# Designing a minibinder against a DUF4348 protein

The target was a DUF4348 domain-containing protein from Bacteroidota, and the sequence used may represent just one domain of it.

Target sequence: MEGQLFVGRFWKVLICCMLISVSCKENKNANDQPENAEIEKTWHQFLEVVESGNKEKFLDFAASEIRCYECLENTPTEQRQLESLSEKDSLWYDKLYDDLIYIPADSFVKKDLNRFFTPSFLKILRLNETIYHHLNEDEMEIYEILVTTIEPTDEHEGMQHSFQFQKINGKWKFSEVSSIP

The binding site spanned a helical region rich in aromatic and acidic side chains and a set of strands with their adjoining loops. The binder was a 70-residue miniprotein.

Starting binder: MKFHEHAGGRIGVKVPDPDDVTPEEVVAALNEEFPDRGFVFEERESEDRWVFVDANGNRAYANKEPPFRR

Predicted complex (target, then binder):
């Protein structure tokens, strides 16, 4: 189930009530905390691997499946396939969000990696404001990395992209990309 | 409806058919899924986006963008 319970409940309770309004705004240097050193290093190594185009190394940094809804809409053919599913299968919505958006990592490398991580997008990811959020729930460790990809203005709140890494066998593995709003 | 919560408390709302959903239905679903947050519909929205705000000021967004780009 998409983003439903695991991350949302804990993230909401832990962060929303305490960090937003009072303390975290003045702790910009909190990104220098030792807790984030490992994931920050991993994030920069991940970006280098993606830029290099090395498939084998990418798979070493990736979970077996990567949650990416946007990967299913890259081409007119993919869009037509989604439209066809919605017409033929009354369970299409559940199948979409419970199954189809979880892309096998080798399929992601073949079809999606270069279309999603363009050179200009990688430049944005390397240079723009990046915030690391550690989520620790029930023995599953997750980092959500939020990168500002459209700068806010007086009329528009901008956009962030979210990259999630899960700790699997002691190593941080890329497992999800999305955007917000 | 599907919900995707991000760090910082923002939520993406995904709906099967954006033309068949009302803000009241989204508010009800948000508060069922996140019962302690007190979401309400905020009347400030663009043509393509509904914004909902919980008691702490965190936003949820129901965009009329795809999956199908209708």
């Amino acid at each position: 189930m998409e983003g439903q319970l695991f991350v949302g409940r804990f993230w909401k309770v832990l962060i929303c009530c305490m960090l937003i309004s009072v303390s975290c705004k003045e702790n910009k240097n909190a990104n220098d905390q030792p807790e984030n050193a490992e994931i920050e290093k991993t994030w920069h190594q991940f970006l280098e691997v993606v830029e290099s185009g090395n498939k084998e190394k990418f798979l070493d940094f990736a979970a077996s499946e990567i949650r990416c809804y946007e990967c299913l809409e890259n081409t007119p053919t993919e869009q037509r396939q989604l439209e066809s599913l919605s017409e033929k299968d009354s369970l299409w919505y559940d199948k979409l969000y419970d199954d189809l958006i979880y892309i096998p990592a080798d399929s992601f490398v073949k079809k999606d990696l270069n279309r999603f991580f363009t050179p200009s997008f990688l430049k944005i990811l390397r240079l723009n404001e990046t915030i690391y959020h550690h989520l620790n729930e029930d023995e599953m460790e997750i980092y959500e990395i939020l990168v500002t990809t459209i700068e806010p203005t007086d009329e528009h709140e901008g956009m962030q992209h979210s990259f999630q890494f899960q700790k699997i066998n002691g190593k941080w593995k890329f497992s999800e990309v999305s955007s917000i709003p | 409806m599907k919900f995707h919560e991000h760090a910082g408390g923002r939520i993406g709302v995904k709906v099967p058919d954006p033309d068949d959903v009302t803000p009241e239905e989204v508010v009800a679903a948000l508060n069922e899924e996140f019962p302690d947050r007190g979401f309400v519909f905020e009347e400030r929205e663009s043509e393509d986006r509904w914004v909902f705000v919980d008691a702490n000021g965190n936003r949820a967004y129901a965009n009329k963008e795809p999956p199908f780009r209708r």

All structures were modeled, and the effects on binding are estimates that no experiment has tested. Each mutant was built from, and compared with, the best design up to that point, called the parent sequence.

## 1. His4 to Glu, His6 to Tyr

Both histidines sat on the binder's first strand. His4 lay against target Arg67 and hydrogen-bonded to Glu176, while His6 hydrogen-bonded to target Glu144 and touched Ile180.

The mutant was predicted to bind far worse and was dropped. It had no reliable pose. Glu4 may have repelled target Glu176, or the larger Tyr6 may have fitted poorly.

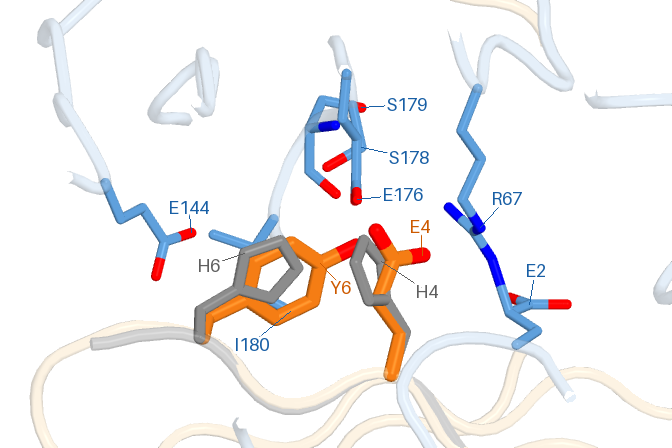
His4 to Glu and His6 to Tyr overlaid on the parent pose near target Arg67, Glu144 and Glu176, with old side chains gray, new ones orange and target residues blue. Here and below, any dashes link polar atoms that lie close in one sampled model; the text follows the consensus of the predictions, so the two can differ.

## 2. Phe3 to Ile, Phe68 to Trp

Binder Phe3, on the first strand, made no lasting target contact. Phe68, in the tail loop, rested on target Leu82, Glu83 and Trp92.

Predicted binding fell sharply, so the parent sequence stayed. The model could not place this binder with confidence. Tryptophan might have crowded the helical patch, or losing Phe3 might have unsettled the fold.

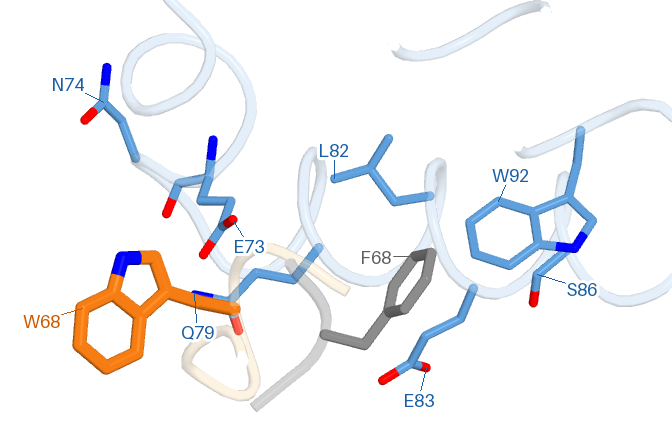
Phe68 to Trp overlaid on the parent pose beside target Leu82, Glu83 and Trp92.

## 3. His4 to Pro, Lys14 to Val

Binder His4 contacted target Arg67 and Glu176. Lys14, on the second strand, lay along target Tyr97 and made a backbone hydrogen bond to Tyr93.

This mutant was predicted to bind much worse and was discarded. No dependable pose emerged. Proline lacks a backbone NH and may have disrupted the strand, while valine has little of lysine's reach.

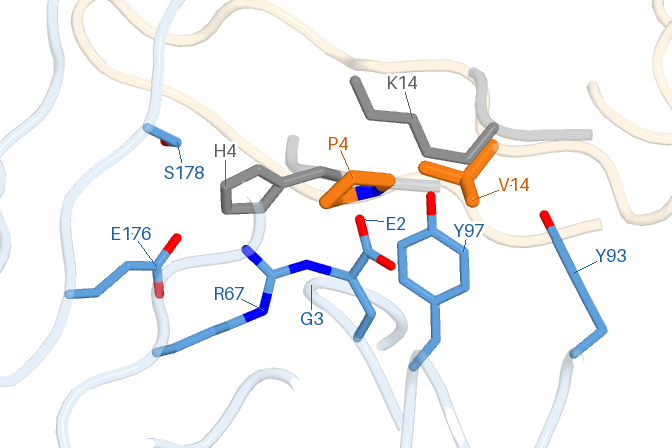
His4 to Pro and Lys14 to Val overlaid on the parent pose near target Arg67, Tyr93, Tyr97 and Glu176.

## 4. Met1 to Asn, Pro16 to Ser, Pro66 to Ser

All three were binder loop residues. Met1 grazed target Tyr93, Pro16 sat against it, and Pro66 brushed target Tyr69 and Glu73.

The prediction was for far worse binding, and the edits were left behind. The pose was again uncertain. Replacing rigid prolines may have loosened the loops.

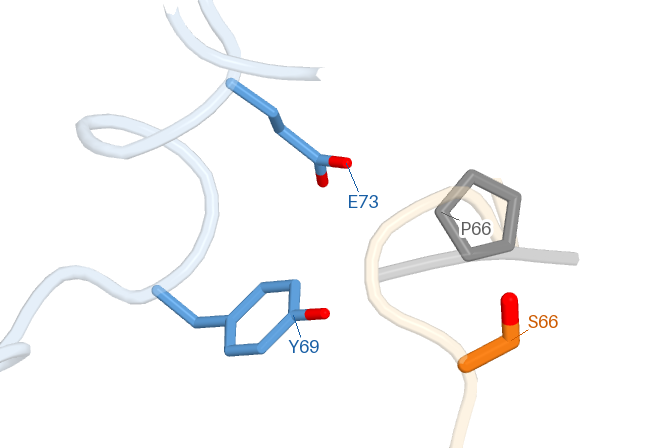
Pro66 to Ser with target Tyr69 and Glu73.

## 5. Arg10 to Gln, Arg49 to Gln

On the binder's second strand, Arg10 hydrogen-bonded to target Gln160 and touched Ile180. On the third, Arg49 leaned on target Pro181.

The mutant was predicted to bind better and became the parent sequence. The pose shifted, but Gln10 kept the hydrogen bond and Gln49 still met Pro181. Neither arginine had formed a salt bridge, so a shorter, neutral side chain plausibly sufficed.

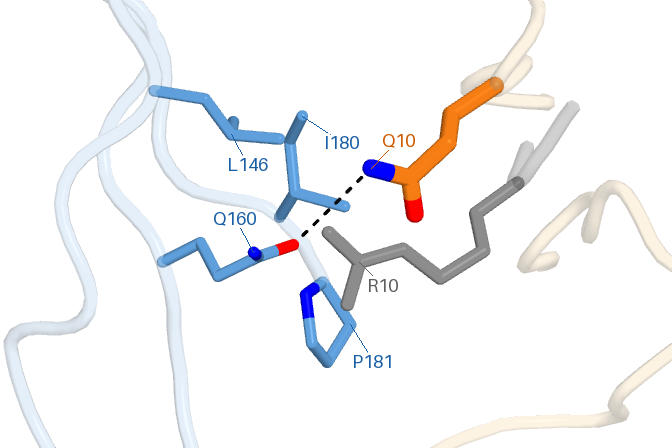
Arg10 to Gln among target Leu146, Gln160, Ile180 and Pro181.

## 6. His4 to Lys, Asp48 to Arg

Binder His4 still touched target Arg67 and hydrogen-bonded to Glu176. Asp48, in a loop, had no stable partner on the target.

Predicted binding improved, and both edits were carried forward. Lys4 formed a salt bridge with Glu176, which may have outweighed its closeness to the positive Arg67. Arg48 made no steady contact, though its charge may have suited the acidic surface. Binder Lys2 lost its salt bridge to target Asp98.

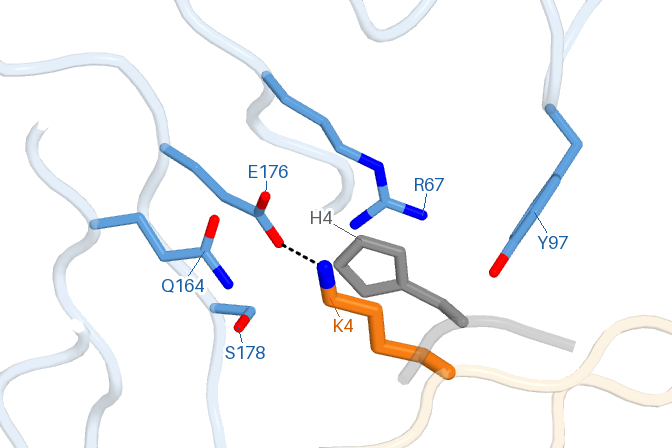
His4 to Lys near target Arg67 and Glu176.

## 7. Lys2 to Tyr, His6 to Asn, Phe68 to Arg

Binder Lys2, on the first strand, lay across target Tyr93 and Tyr97 and paired with Asp94. His6 bonded to target Glu144, and Phe68 sat on Leu82 and Trp92.

This combination was predicted to bind far worse and was not kept. The binder docked differently, with Tyr2 at target Glu144, Asn6 at Gln160 and Arg68 at Glu176. Changing three contact points together probably undid the original fit.

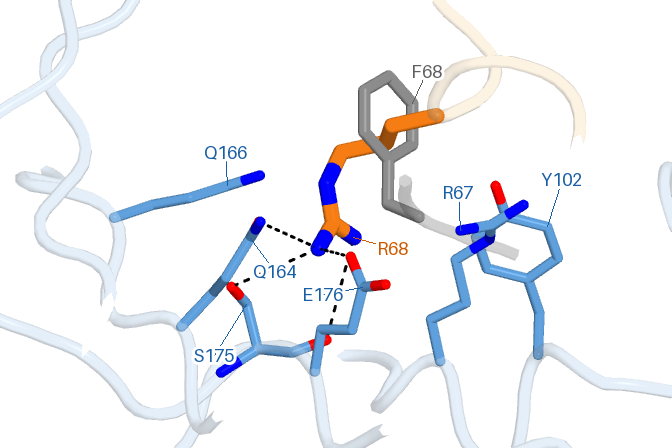
Phe68 to Arg near target Tyr102, Gln164, Ser175 and Glu176, with the parent binder overlaid on the new pose.

## 8. Gly12 to Ile, Gln49 to Val, Tyr61 to Trp

These positions lay on the binder's second, third and fourth strands. Gly12 made no steady contact, Gln49 touched target Pro181, and Tyr61 touched Glu157, Ile180 and Pro181.

The mutant was predicted to bind better, making it the new parent sequence. Ile12 and Trp61 packed against Ile180 and Pro181, and Val49 met Pro181 and Glu157. Together they probably buried the target's nonpolar C-terminus more fully. Binder Arg48 also gained a salt bridge to Glu157, and Lys2 recovered its bridge to target Asp98.

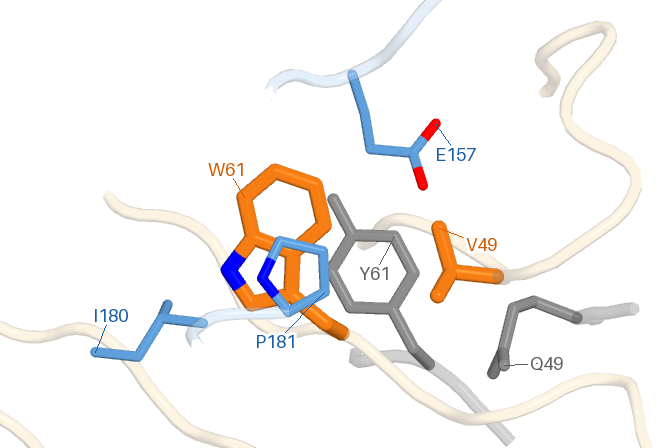
Tyr61 to Trp and Gln49 to Val around target Glu157, Ile180 and Pro181.

## 9. Lys14 to His, Phe41 to Tyr

Binder Lys14 lay among target Tyr69, Tyr93 and Tyr97. Phe41, in a loop, had no regular target contact.

Predicted binding was about the same, and the parent sequence was retained. His14 kept Tyr69 and Tyr97, which apparently sufficed, while Tyr41 stayed off the interface.

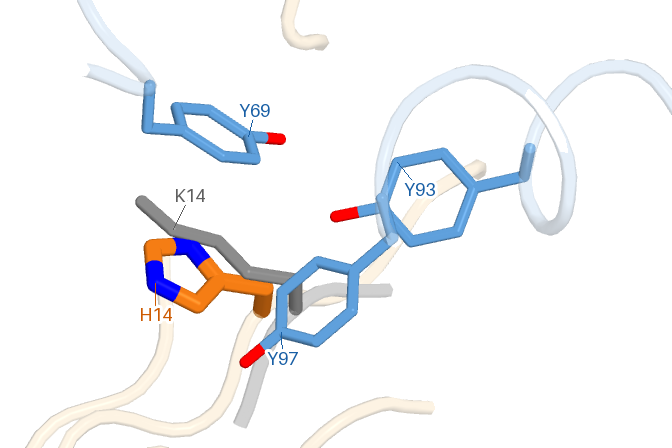
Lys14 to His among target Tyr69, Tyr93 and Tyr97.

## 10. Lys2 to Val, Phe68 to Val

Binder Lys2 formed salt bridges with target Asp94 and Asp98. Phe68 now nestled among target Glu73, Leu82, Trp92 and Leu96.

The pair was predicted to bind much worse and was set aside. Val2 still touched target Tyr93 and Tyr97 but could not pair with the aspartates. Val68 kept Leu82 and Trp92 but lost Glu73 and Leu96. Lost charge pairing was a plausible cause, although neither edit was isolated.

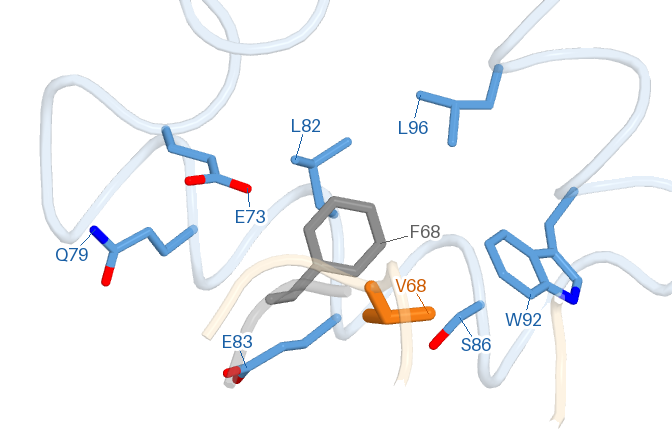
Phe68 to Val near target Leu82, Trp92 and Leu96.

## 11. Ile12 to Tyr, Arg59 to Trp

Binder Ile12 packed against target Ile180 and Pro181. Arg59, on the fourth strand, no longer had its starting salt bridge to target Glu157.

A large loss in binding was predicted, so neither edit was kept. The pose shifted: Tyr12 only grazed target Tyr97, and Trp59 moved onto Ile180 and Pro181. The added bulk may have spoiled a snug fit.

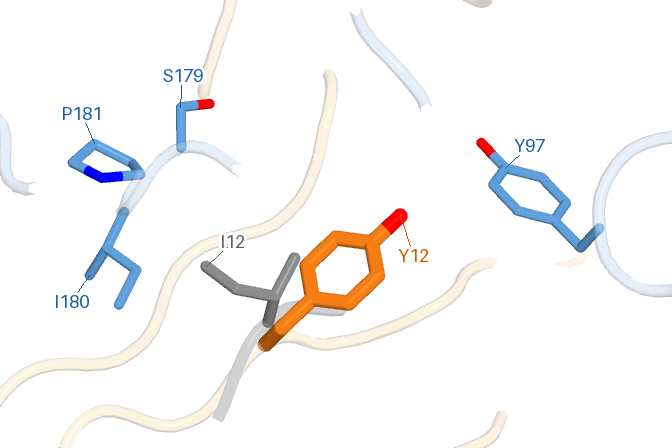
Ile12 to Tyr with target Tyr97, Ile180 and Pro181.

## 12. Glu42 to Phe, Trp61 to Phe

Binder Glu42 sat in a loop without steady target contact, and Trp61 covered target Ile180 and Pro181.

Predicted binding hardly changed, and the parent sequence stood. Phe42 found no partner. Phe61 retained both contacts and added target Glu157, suggesting that a smaller ring could do the same job.

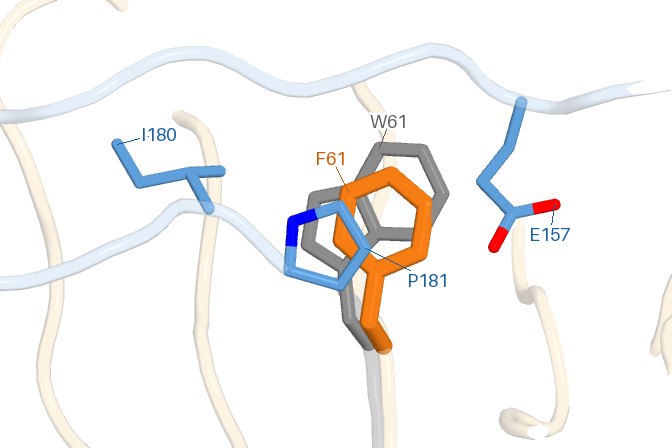
Trp61 to Phe beside target Glu157, Ile180 and Pro181.

## 13. His6 to Arg, Phe68 to Leu

Binder His6 bonded to target Glu144 and touched Ile180, while Phe68 occupied the patch around Trp92.

The mutant was predicted to bind far worse and was rejected. Leu68 kept most of that patch. Arg6 formed salt bridges with target Glu144 and Glu176 but came close to Arg67, and binder Lys4 lost its own bridge to Glu176. The arginine may have competed with its neighbor in a crowded, charged spot.

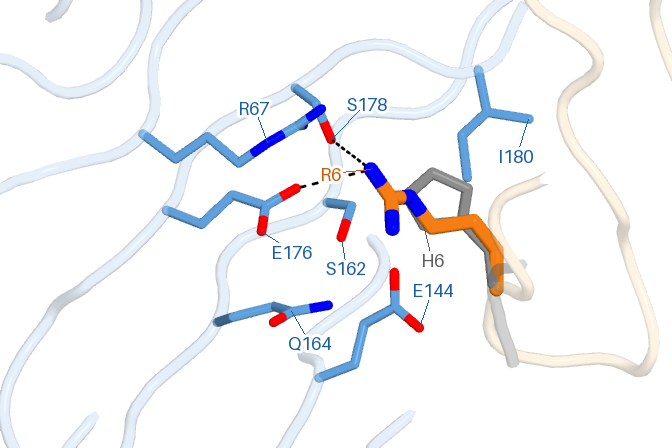
His6 to Arg among target Arg67, Glu144, Glu176 and Ser178.

## 14. Lys14 to Phe, Arg59 to Phe

Binder Lys14 touched target Tyr69, Tyr93 and Tyr97, whereas Arg59 had no consistent contact.

The model predicted worse binding, and the edits were dropped. Phe14 kept Tyr93 and Tyr97 but lost Tyr69, which both lysine and histidine had reached. Phe59 made no steady contact. Removing positive charge near an acidic surface may also have mattered.

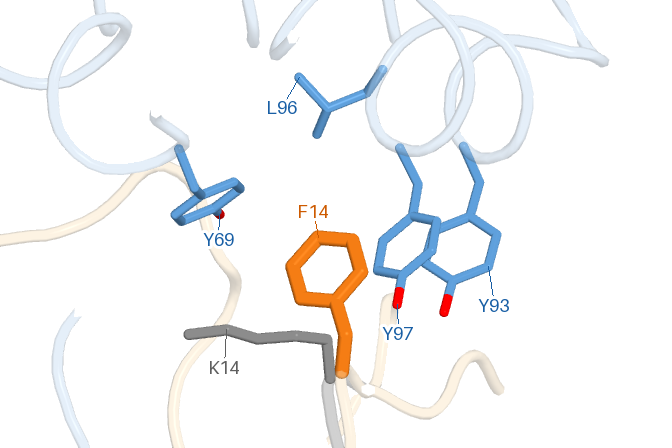
Lys14 to Phe among target Tyr69, Tyr93, Leu96 and Tyr97.

## 15. Pro16 to Lys, Trp61 to Leu, Phe68 to Gln

Binder Pro16 rested on target Tyr93, Trp61 on Ile180 and Pro181, and Phe68 on the patch around Trp92.

Binding was predicted to be much worse, leaving the parent sequence in place. In a shifted pose, Lys16 touched Trp92 and Tyr93, Leu61 lost Ile180, and Gln68 merely brushed target Tyr69 and Glu73. Reduced nonpolar packing on both sides of the site was a likely cause.

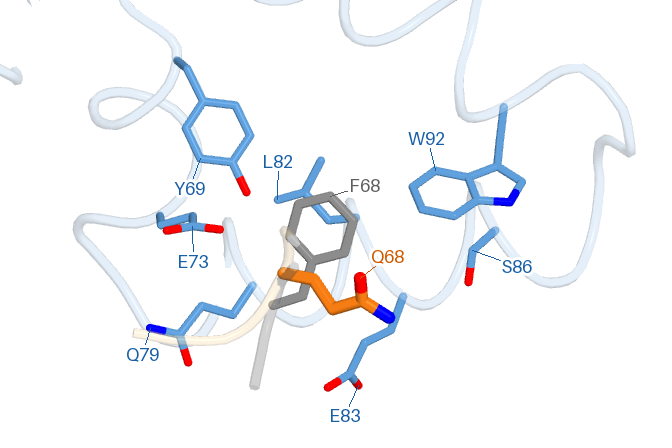
Phe68 to Gln with target Tyr69, Glu73, Leu82 and Trp92.

## 16. Arg59 to His, Trp61 to Phe

On the binder's fourth strand, Arg59 lacked a steady partner and Trp61 lay over target Ile180 and Pro181.

The mutant was predicted to bind about as well as the parent sequence and did not replace it. His59 made no steady contact, and Phe61 again reached target Glu157, Ile180 and Pro181, consistent with either ring serving here.

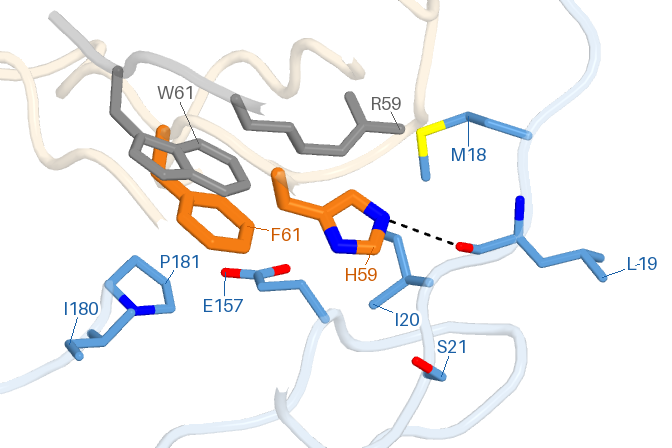
Trp61 to Phe and Arg59 to His, with target Glu157, Ile180 and Pro181.

## 17. Ile12 to Val, Phe68 to Val, Arg70 to Leu

Binder Ile12 touched target Ile180 and Pro181, Phe68 sat against Leu82 and Trp92, and the terminal Arg70 skimmed target Gln79.

Predicted binding stayed roughly level, and the edits were not adopted. Val12 kept Ile180. Val68 touched target Glu73 and Leu82, while Leu70 took over Trp92, perhaps compensating for the missing ring. Valine's tolerance here cast further suspicion on Lys2 to Val in mutant 10.

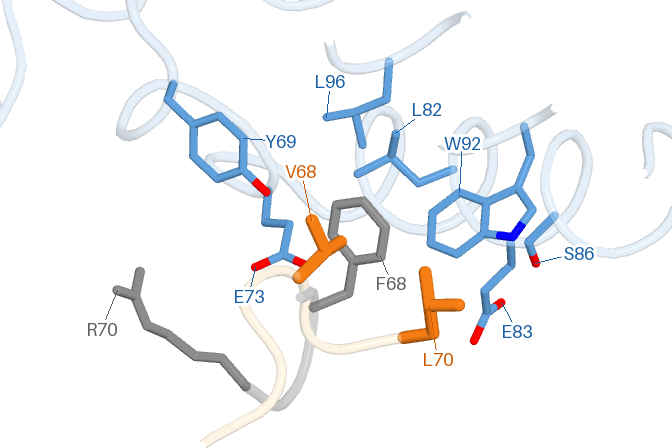
Phe68 to Val and Arg70 to Leu near target Glu73, Leu82 and Trp92.

## What the target wants from a binder

The best design was mutant 8, which had a confidently modeled interface and was predicted to bind far better than the start. It carried His4 to Lys, Arg10 to Gln, Gly12 to Ile, Asp48 to Arg, Arg49 to Val and Tyr61 to Trp.

Final binder: MKFKEHAGGQIIVKVPDPDDVTPEEVVAALNEEFPDRGFVFEERESERVWVFVDANGNRAWANKEPPFRR

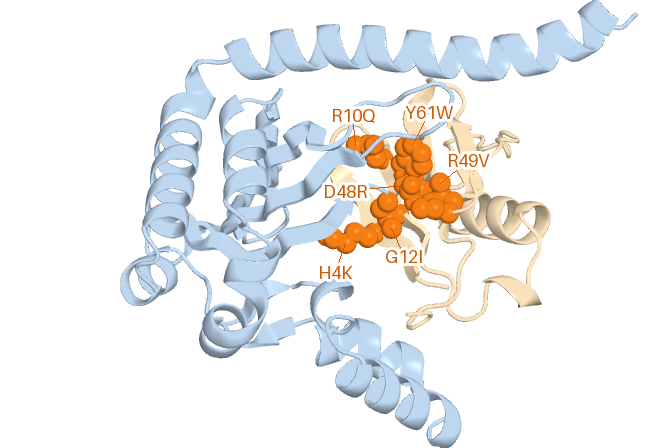
The final complex, with the target pale blue, the binder pale orange and side chains that differ from the start as orange spheres.

Because edits always came in groups, preferences at single positions remained inferences. The predictions favored positive binder residues facing the target's acids: Lys2 at Asp94 and Asp98, Lys4 at Glu176, and Arg48 at Glu157. They also favored hydrogen bonds from binder His6 to target Glu144 and from binder Gln10 to target Gln160.

Over target Ile180 and Pro181, the models favored a nonpolar binder cluster of Ile or Val at 12, Val at 49 and Trp or Phe at 61. On the helical side, they favored Lys or His at binder position 14 and Pro at 16 against the tyrosines. Target Leu82 and Trp92 were best covered by binder Phe68, or by Val68 with Leu70.

The predictions argued against combinations that replaced binder Lys2, His6 or Pro16, put Glu or Pro at 4, placed large aromatics at 12 and 59, or made position 68 polar.